The target was a bacterial protein of the nuclear transport factor 2 family: MTRHSSAAQSVASAVHTRLLTNRQVVEDFLDLINREGRVRDAFERHVGEEYIQHSPGVANGREAAIELLTGFVSSPGFAPVVKRIVSDHDVVVTFMHLVIDSHPGGLAVVDIWRLNDSKIVEHWDVVQAVPSTSANGNSMF

The starting binder was a nanobody: QVQLQESGGGLVQPGGSLRLSCAASGSISNFLFLGWYRQPPGKQREWVATIIGQVIELYADSVKGRFAISRDNAKNTVYLQMNDLKPEDTAVYYCNAERGSDSSWGQGTQVTVSS

Here is the predicted structure of the unmutated complex.
């Protein structure tokens, strides 16, 4: 094994791995959860050792978040639709219409993700029911 | 599946209050959604309120500011405090508990708001 050949292989592999932007990390994380139902796999792939939770509906720790999201994924009619993604520096914000049979009109969900070294390390959210009426006649989405 | 039993319904005048209780046969601490629905006379069942996880409360527009949902895990009970009741709140009220595809419903309790 030559150092030149091994180093070139290492750099190519590292570059390929690190080509994911923070937005792409969150997109793949959400795809694994929302489309594939692979909540634990998503956390193993994209969440760091540190995971600071600010959602008032979720207990501390990664396992509580996994348990909650597994419940959502398993719910009848679960069909989330990401409407907007905004990325700036170490933060990604996602705005989602969470369609679910138990809540007519669905839920409006904003998640804020902070990343460090391409891993999710902190989370906030805001959740509300989608109202049946609107003062302006526009949807929330 | 957990068994659910509602109580606390009755006849009340407009502007009055009632507190509904939903007793569960087992632990509710693990349930993702705990909620209340109602079926007005001759109409389809409609959503009223939900607790997601432990503390996130959601309400239908028609009851927001008047109704309050709560849970007591130690008593395995979900409550619906209903204030400023109106004739259109007349319905059979159902408790619901959901965890993934598991869904349990109570038998319902009648609330009638009439002068």

Let's begin with the site, numbering each chain sequentially rather than by an antibody scheme. In the binder's first recognition loop, CDR1, Leu32 and Phe33 lay against the target's helical Phe72. From CDR2, Thr50 hydrogen-bonded to target His103, Val55 met Pro56 in a target loop, and Leu58 rested on the target's strands. The binder's framework contributed through Tyr37, Trp47 and Asp61.

All structures and binding effects here were predicted by computation, not measured in experiments. Each mutant was compared with its parent, the best design up to that point.

## Mutant 1: G100Y

We start in CDR3, where G100Y replaced a glycine that brushed target Gly71, Ser74, Ser75 and Pro76. In predicted binding, this made the nanobody inferior to the parent. No reliable bound arrangement emerged, perhaps because an aromatic ring had no room so near the end of the target's helix.

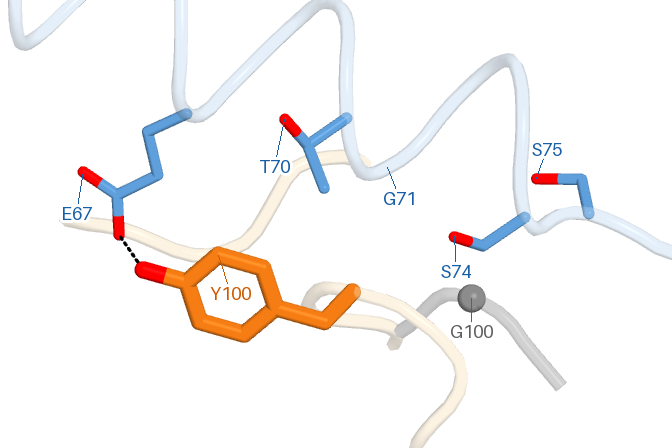
G100Y, with the old residue in gray, the new side chain in orange, and target Glu67, Thr70, Gly71, Ser74 and Ser75 in blue. Dashes in these pictures mark polar contacts in a single prediction; only those that persist from model to model count as bonds in the text.

## Mutant 2: L32M, T50M, L58A

L32M replaced a leucine lying against target Leu68, Gly71 and Phe72. T50M removed the hydrogen-bond partner of target His103, and L58A shortened a leucine resting on target Leu107 and Gln128. The mutant was predicted to bind more loosely than the parent, and could not be placed with confidence. Lost hydrogen bonding or packing may have mattered, but no single replacement could be blamed.

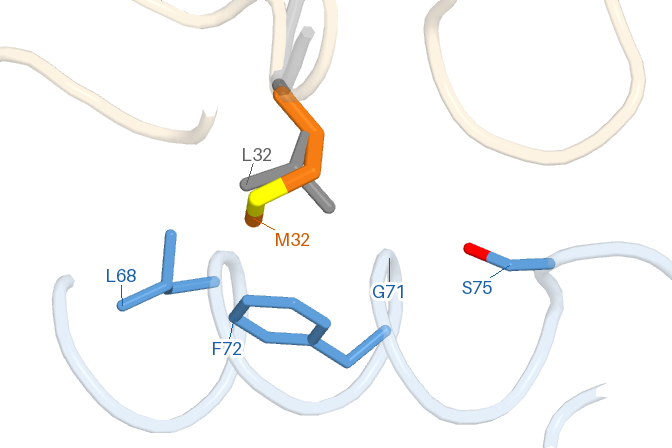
L32M beside target Leu68, Gly71, Phe72 and Ser75.

## Mutant 3: G53A, E98Q, S101P

Next came G53A in CDR2, with E98Q and S101P in CDR3. The old residues only grazed target Gly57, Ser102 and Ser74, respectively. The computed verdict was a greatly improved binder, and it became the parent.

Ala53 now packed against target Gly57, which the binder's Ile56 let go. Pro101 settled on target Ser74, and Gln98 lightly touched target Ser75, Pro76 and Ser102. Stiffer loops or the removal of a negative charge might have helped, though this mutant alone could not apportion the credit.

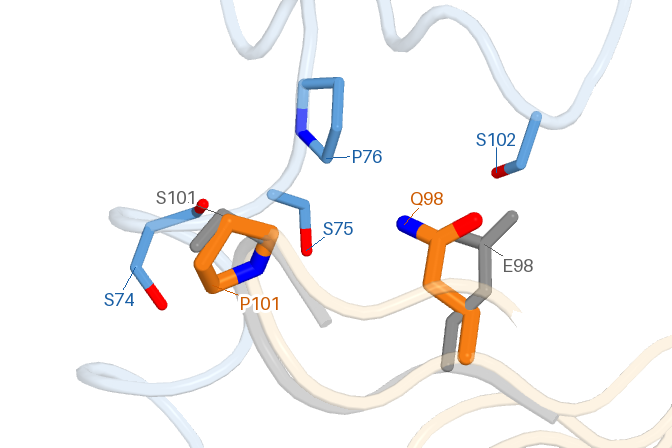
S101P and E98Q with target Ser74, Ser75, Pro76 and Ser102.

## Mutant 4: L58V

L58V trimmed the CDR2 leucine, which in this parent leaned on target Gln128. With valine in place, the modelled target was engaged about as well as before, and the parent stayed. Val58 met target Leu107 and Gln128, while binder Ile52, Ile56 and Asp61 gained contacts with target Leu107, Val127 and Ser132, respectively. Those adjustments may have offset the smaller side chain.

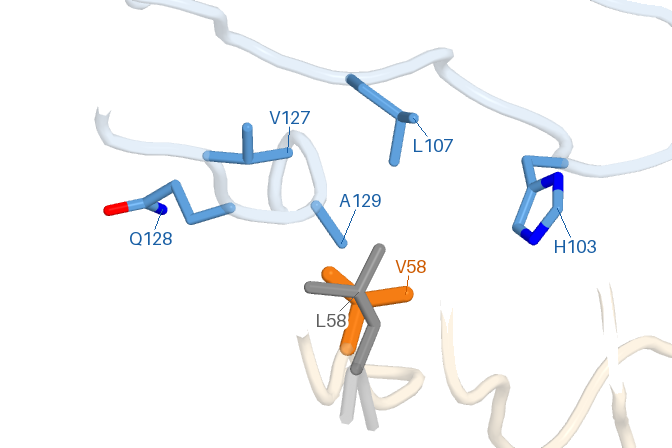
L58V among target His103, Leu107, Val127, Gln128 and Ala129.

## Mutant 5: P101S

P101S returned the CDR3 proline resting on target Ser74 to serine. In short, little change in binding was predicted, and proline was retained. Ser101 made a backbone-to-backbone hydrogen bond with that same target residue. Since proline was dispensable, the earlier gain probably came from G53A, E98Q or both.

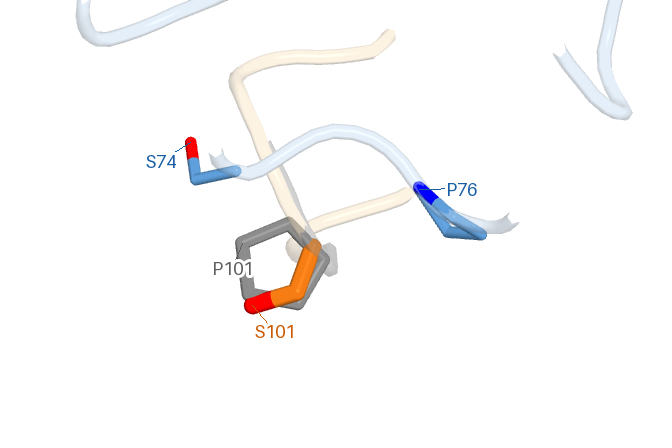
P101S near target Ser74 and Pro76.

## Mutant 6: L32S

Back in CDR1, L32S replaced the leucine covering target Gly71 and Phe72. The calculation put this mutant below the parent in binding. Ser32 kept only the contact with target Phe72, suggesting that a small polar group covered this nonpolar stretch of helix less well.

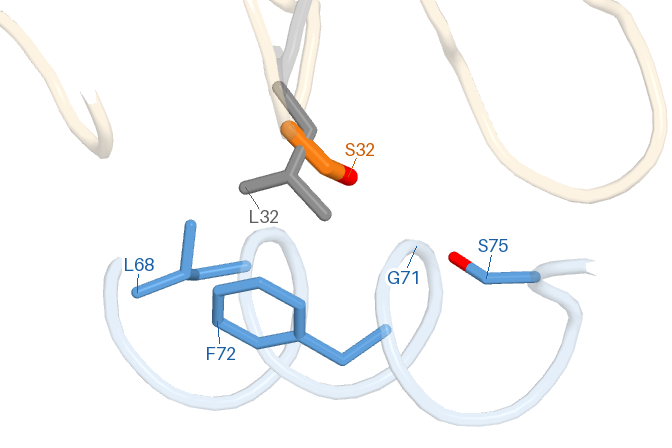
L32S with target Leu68, Gly71, Phe72 and Ser75.

## Mutant 7: I56T

I56T changed a CDR2 isoleucine that by now only skimmed target Ser55. Binding was predicted to be tighter than the parent's, and the replacement was carried forward. Thr56 had no lasting contact with the target, so contacts did not explain the gain. Possibly a polar side chain suited a largely unengaged position.

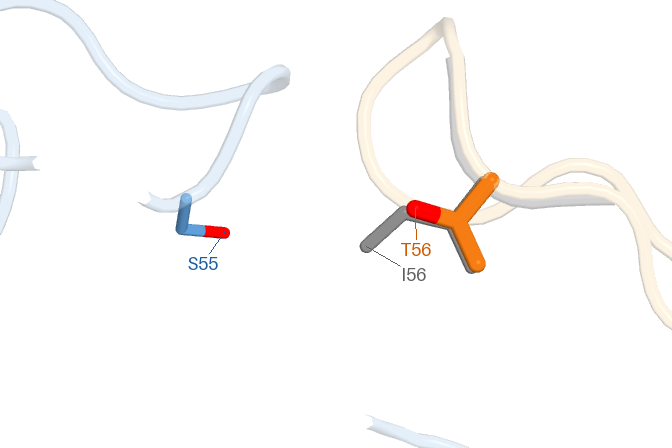
I56T beside target Ser55.

## Mutant 8: L58K

L58K put lysine where the CDR2 leucine lay against target Gln128. The predicted verdict was a severely impaired binder, with no dependable bound structure. A positive charge may have been costly to accommodate near the target's hydrophobic Leu107 and Val127.

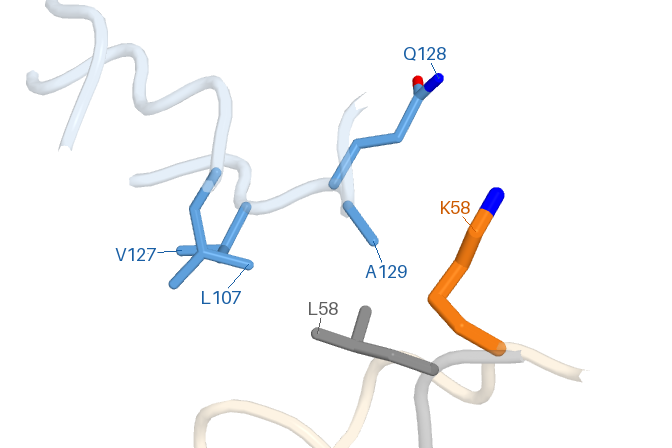
L58K with target Leu107, Val127, Gln128 and Ala129.

## Mutant 9: G100N

G100N revisited the CDR3 glycine that grazed target Gly71 and Ser74 through Pro76. With asparagine there, the target was engaged less well in the model than by the parent.

Yet Asn100 hydrogen-bonded to the target's Gly71 backbone and Ser75. It also packed against target Ser74, a contact that binder Pro101 lost. Taken with the tyrosine result, this suggested that glycine's small size or backbone freedom was worth more than added contacts.

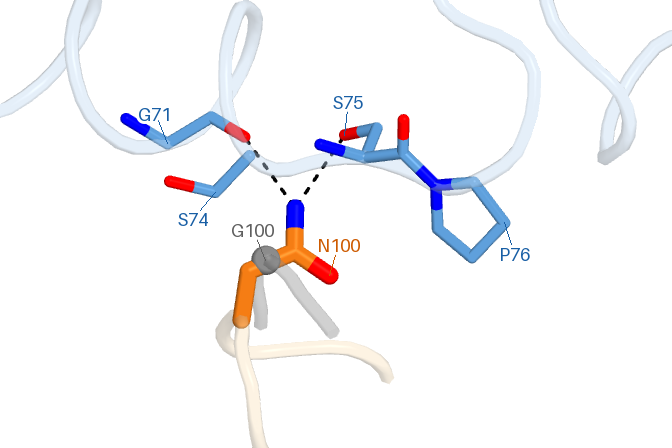
G100N among target Gly71, Ser74, Ser75 and Pro76.

## Mutant 10: I52L

In CDR2, I52L replaced an isoleucine that scarcely reached target Phe72 and Leu107. The short answer was better predicted binding, and this mutant became the parent. Leu52 packed against target Phe72 and Val127, and binder Asp61 gained a hydrogen bond to the backbone of target Thr133. Moving the side chain's branch outward apparently let the same volume bridge helix and strand.

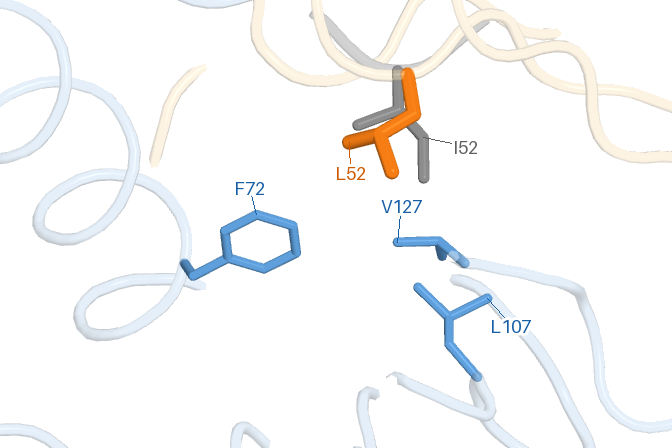
I52L with target Phe72, Leu107 and Val127.

## Mutant 11: N30S, P101R, S103E

N30S in CDR1 came with P101R and S103E in CDR3. Of the old residues, only the proline had a steady partner, target Ser74. Expected binding was on par with the parent, which stayed. Arg101 merely brushed that serine, and binder Ser30 and Glu103 found no stable partner, so these positions were probably peripheral.

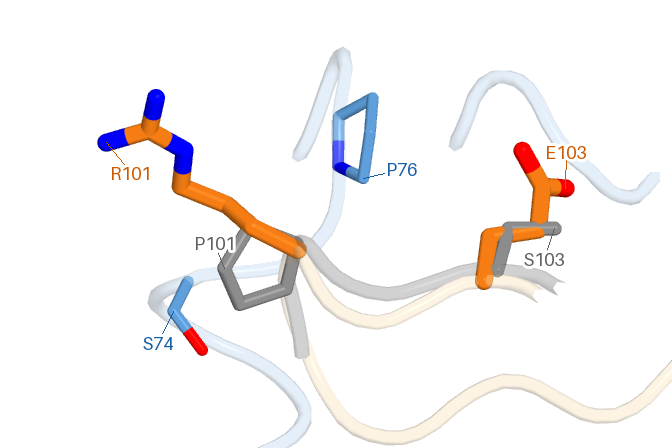
P101R and S103E with target Ser74 and Pro76.

## Mutant 12: L52F

L52F enlarged the CDR2 leucine spanning target Phe72 and Val127. The mutant was computed to bind more loosely than the parent. Phe52 kept both partners, so the contacts alone gave no explanation. Perhaps a rigid, flat ring fitted the space less comfortably.

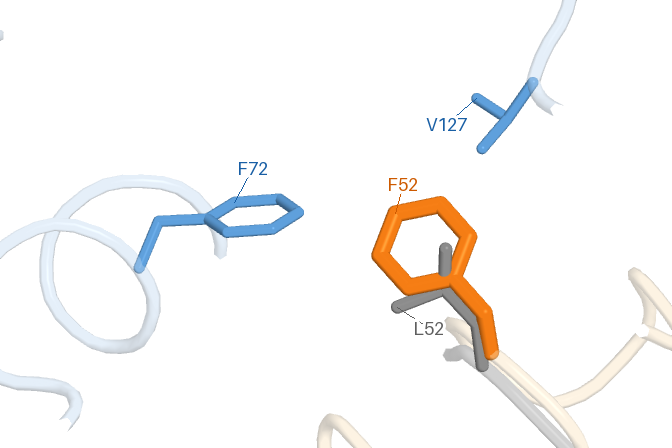
L52F beside target Phe72 and Val127.

## Mutant 13: L58I

L58I exchanged the CDR2 leucine on target Gln128 for its isomer. The model's verdict was an impaired binder. Ile58 still met target Gln128, leaving the cause unclear. Valine, which also branches next to the backbone, had been tolerated, so neither branching nor hydrophobicity alone accounted for the result.

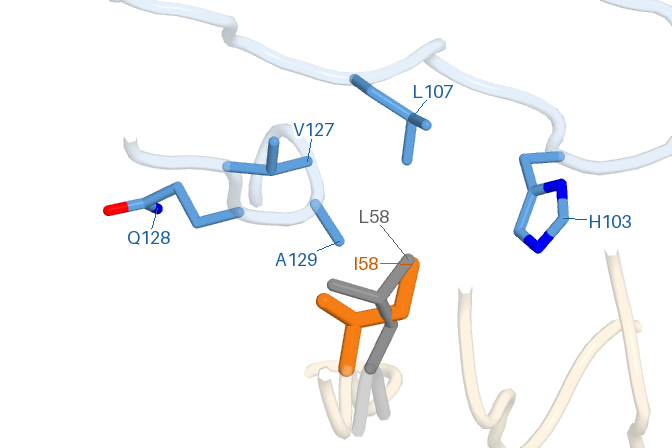
L58I among target His103, Leu107, Val127, Gln128 and Ala129.

## Mutant 14: F33L, L52W, V55Y

F33L removed the CDR1 ring lying against target Phe72, Ile100 and His103. In CDR2, L52W replaced the leucine on target Phe72 and Val127, and V55Y the valine on target Pro56 and Gly57. With these in place, predicted engagement was far worse than the parent's.

Leu33 only grazed target Phe72 and Ser102, and Tyr55 kept just target Pro56. Trp52 spread across target Phe72, Leu98, Ile100, His103 and Leu107. Binder Ala53 gained target Phe72, but binder Asp61 and Pro101 lost target Thr133 and Ser74, respectively. Tryptophan may have occupied the vacated space and shifted the interface, though the individual effects were not separable.

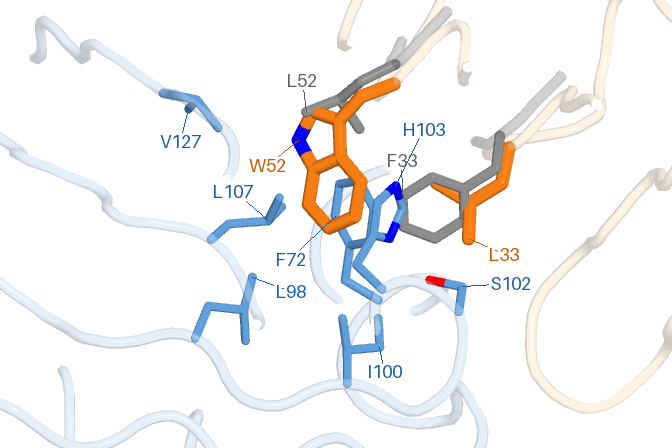
L52W and F33L with target residues including Phe72, Leu98, Ile100, His103 and Leu107.

## Mutant 15: P101R

P101R, now on its own, replaced the CDR3 proline against target Ser74. In brief, the prediction was essentially no change, and the parent stood. Arg101 packed against the same serine, which suggested that this contact asked little of the side chain.

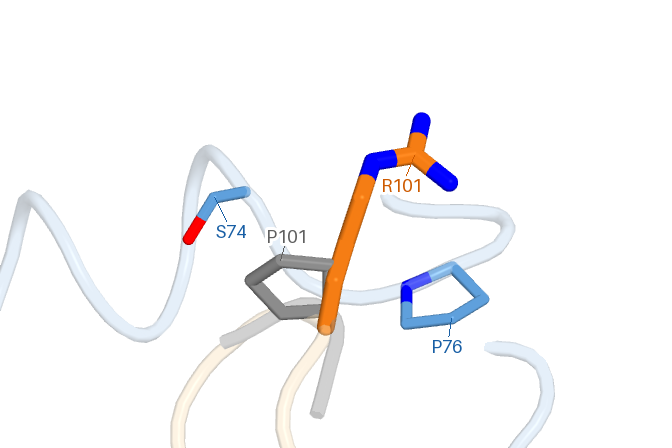
P101R near target Ser74 and Pro76.

## Mutant 16: L52I, V55T, Q98E

L52I reverted the leucine on target Phe72 and Val127, while V55T replaced the valine on target Pro56 and Gly57. Q98E reverted the glutamine skimming target Ser75, Pro76 and Ser102. Together they made the nanobody far inferior to the parent in predicted binding.

Ile52 lost target Val127, Glu98 brushed only target Ser102, and binder Pro101 left target Ser74. Thr55 kept both partners and added a hydrogen bond to the target's Gly57 backbone. Undoing earlier replacements plausibly hurt, but V55T could also have contributed.

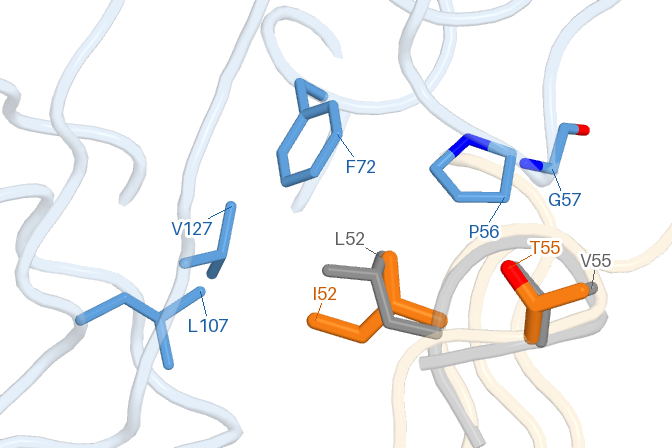
V55T and L52I with target Pro56, Gly57, Phe72, Leu107 and Val127.

## What the predictions favored

The best design overall was mutant 10, which carried I52L, G53A, I56T, E98Q and S101P. Its interface was confidently modelled, and it was predicted to bind far better than the starting nanobody.

Here is its sequence: QVQLQESGGGLVQPGGSLRLSCAASGSISNFLFLGWYRQPPGKQREWVATILAQVTELYADSVKGRFAISRDNAKNTVYLQMNDLKPEDTAVYYCNAQRGPDSSWGQGTQVTVSS

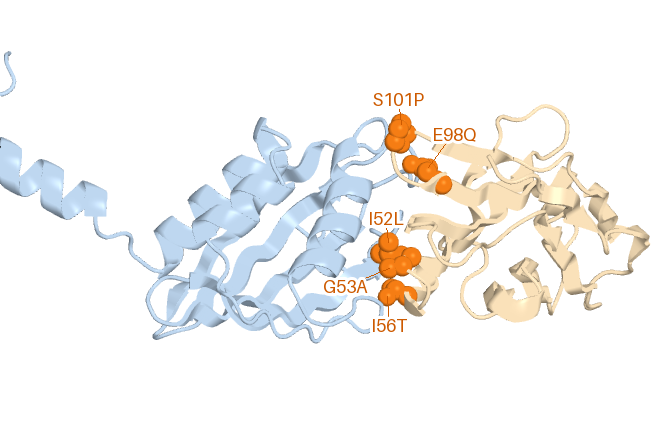
The final complex, with the target in pale blue, the binder in pale orange, and side chains that differ from the start as orange spheres.

So what did this target want? The predictions favored a hydrophobic cluster of binder Leu32, Phe33 and Leu52 around target Phe72, flanked by binder Val55 on target Pro56 and Gly57, and by leucine or valine at binder position 58 on target Gln128. Binder Tyr37, Thr50 and Asp61 supplied hydrogen bonds and Trp47 added packing, although these four, like Phe33 and Val55, were never changed alone.

Elsewhere on the binder, the predictions favored glycine at 100, threonine at 56, and Ala53 and Gln98 taken together, while position 101 accepted proline, serine or arginine. They argued against serine at 32, phenylalanine at 52, lysine or isoleucine at 58, and tyrosine or asparagine at 100. Overall, they seemed to reward a well-fitted nonpolar shape more than extra bulk or extra hydrogen bonds.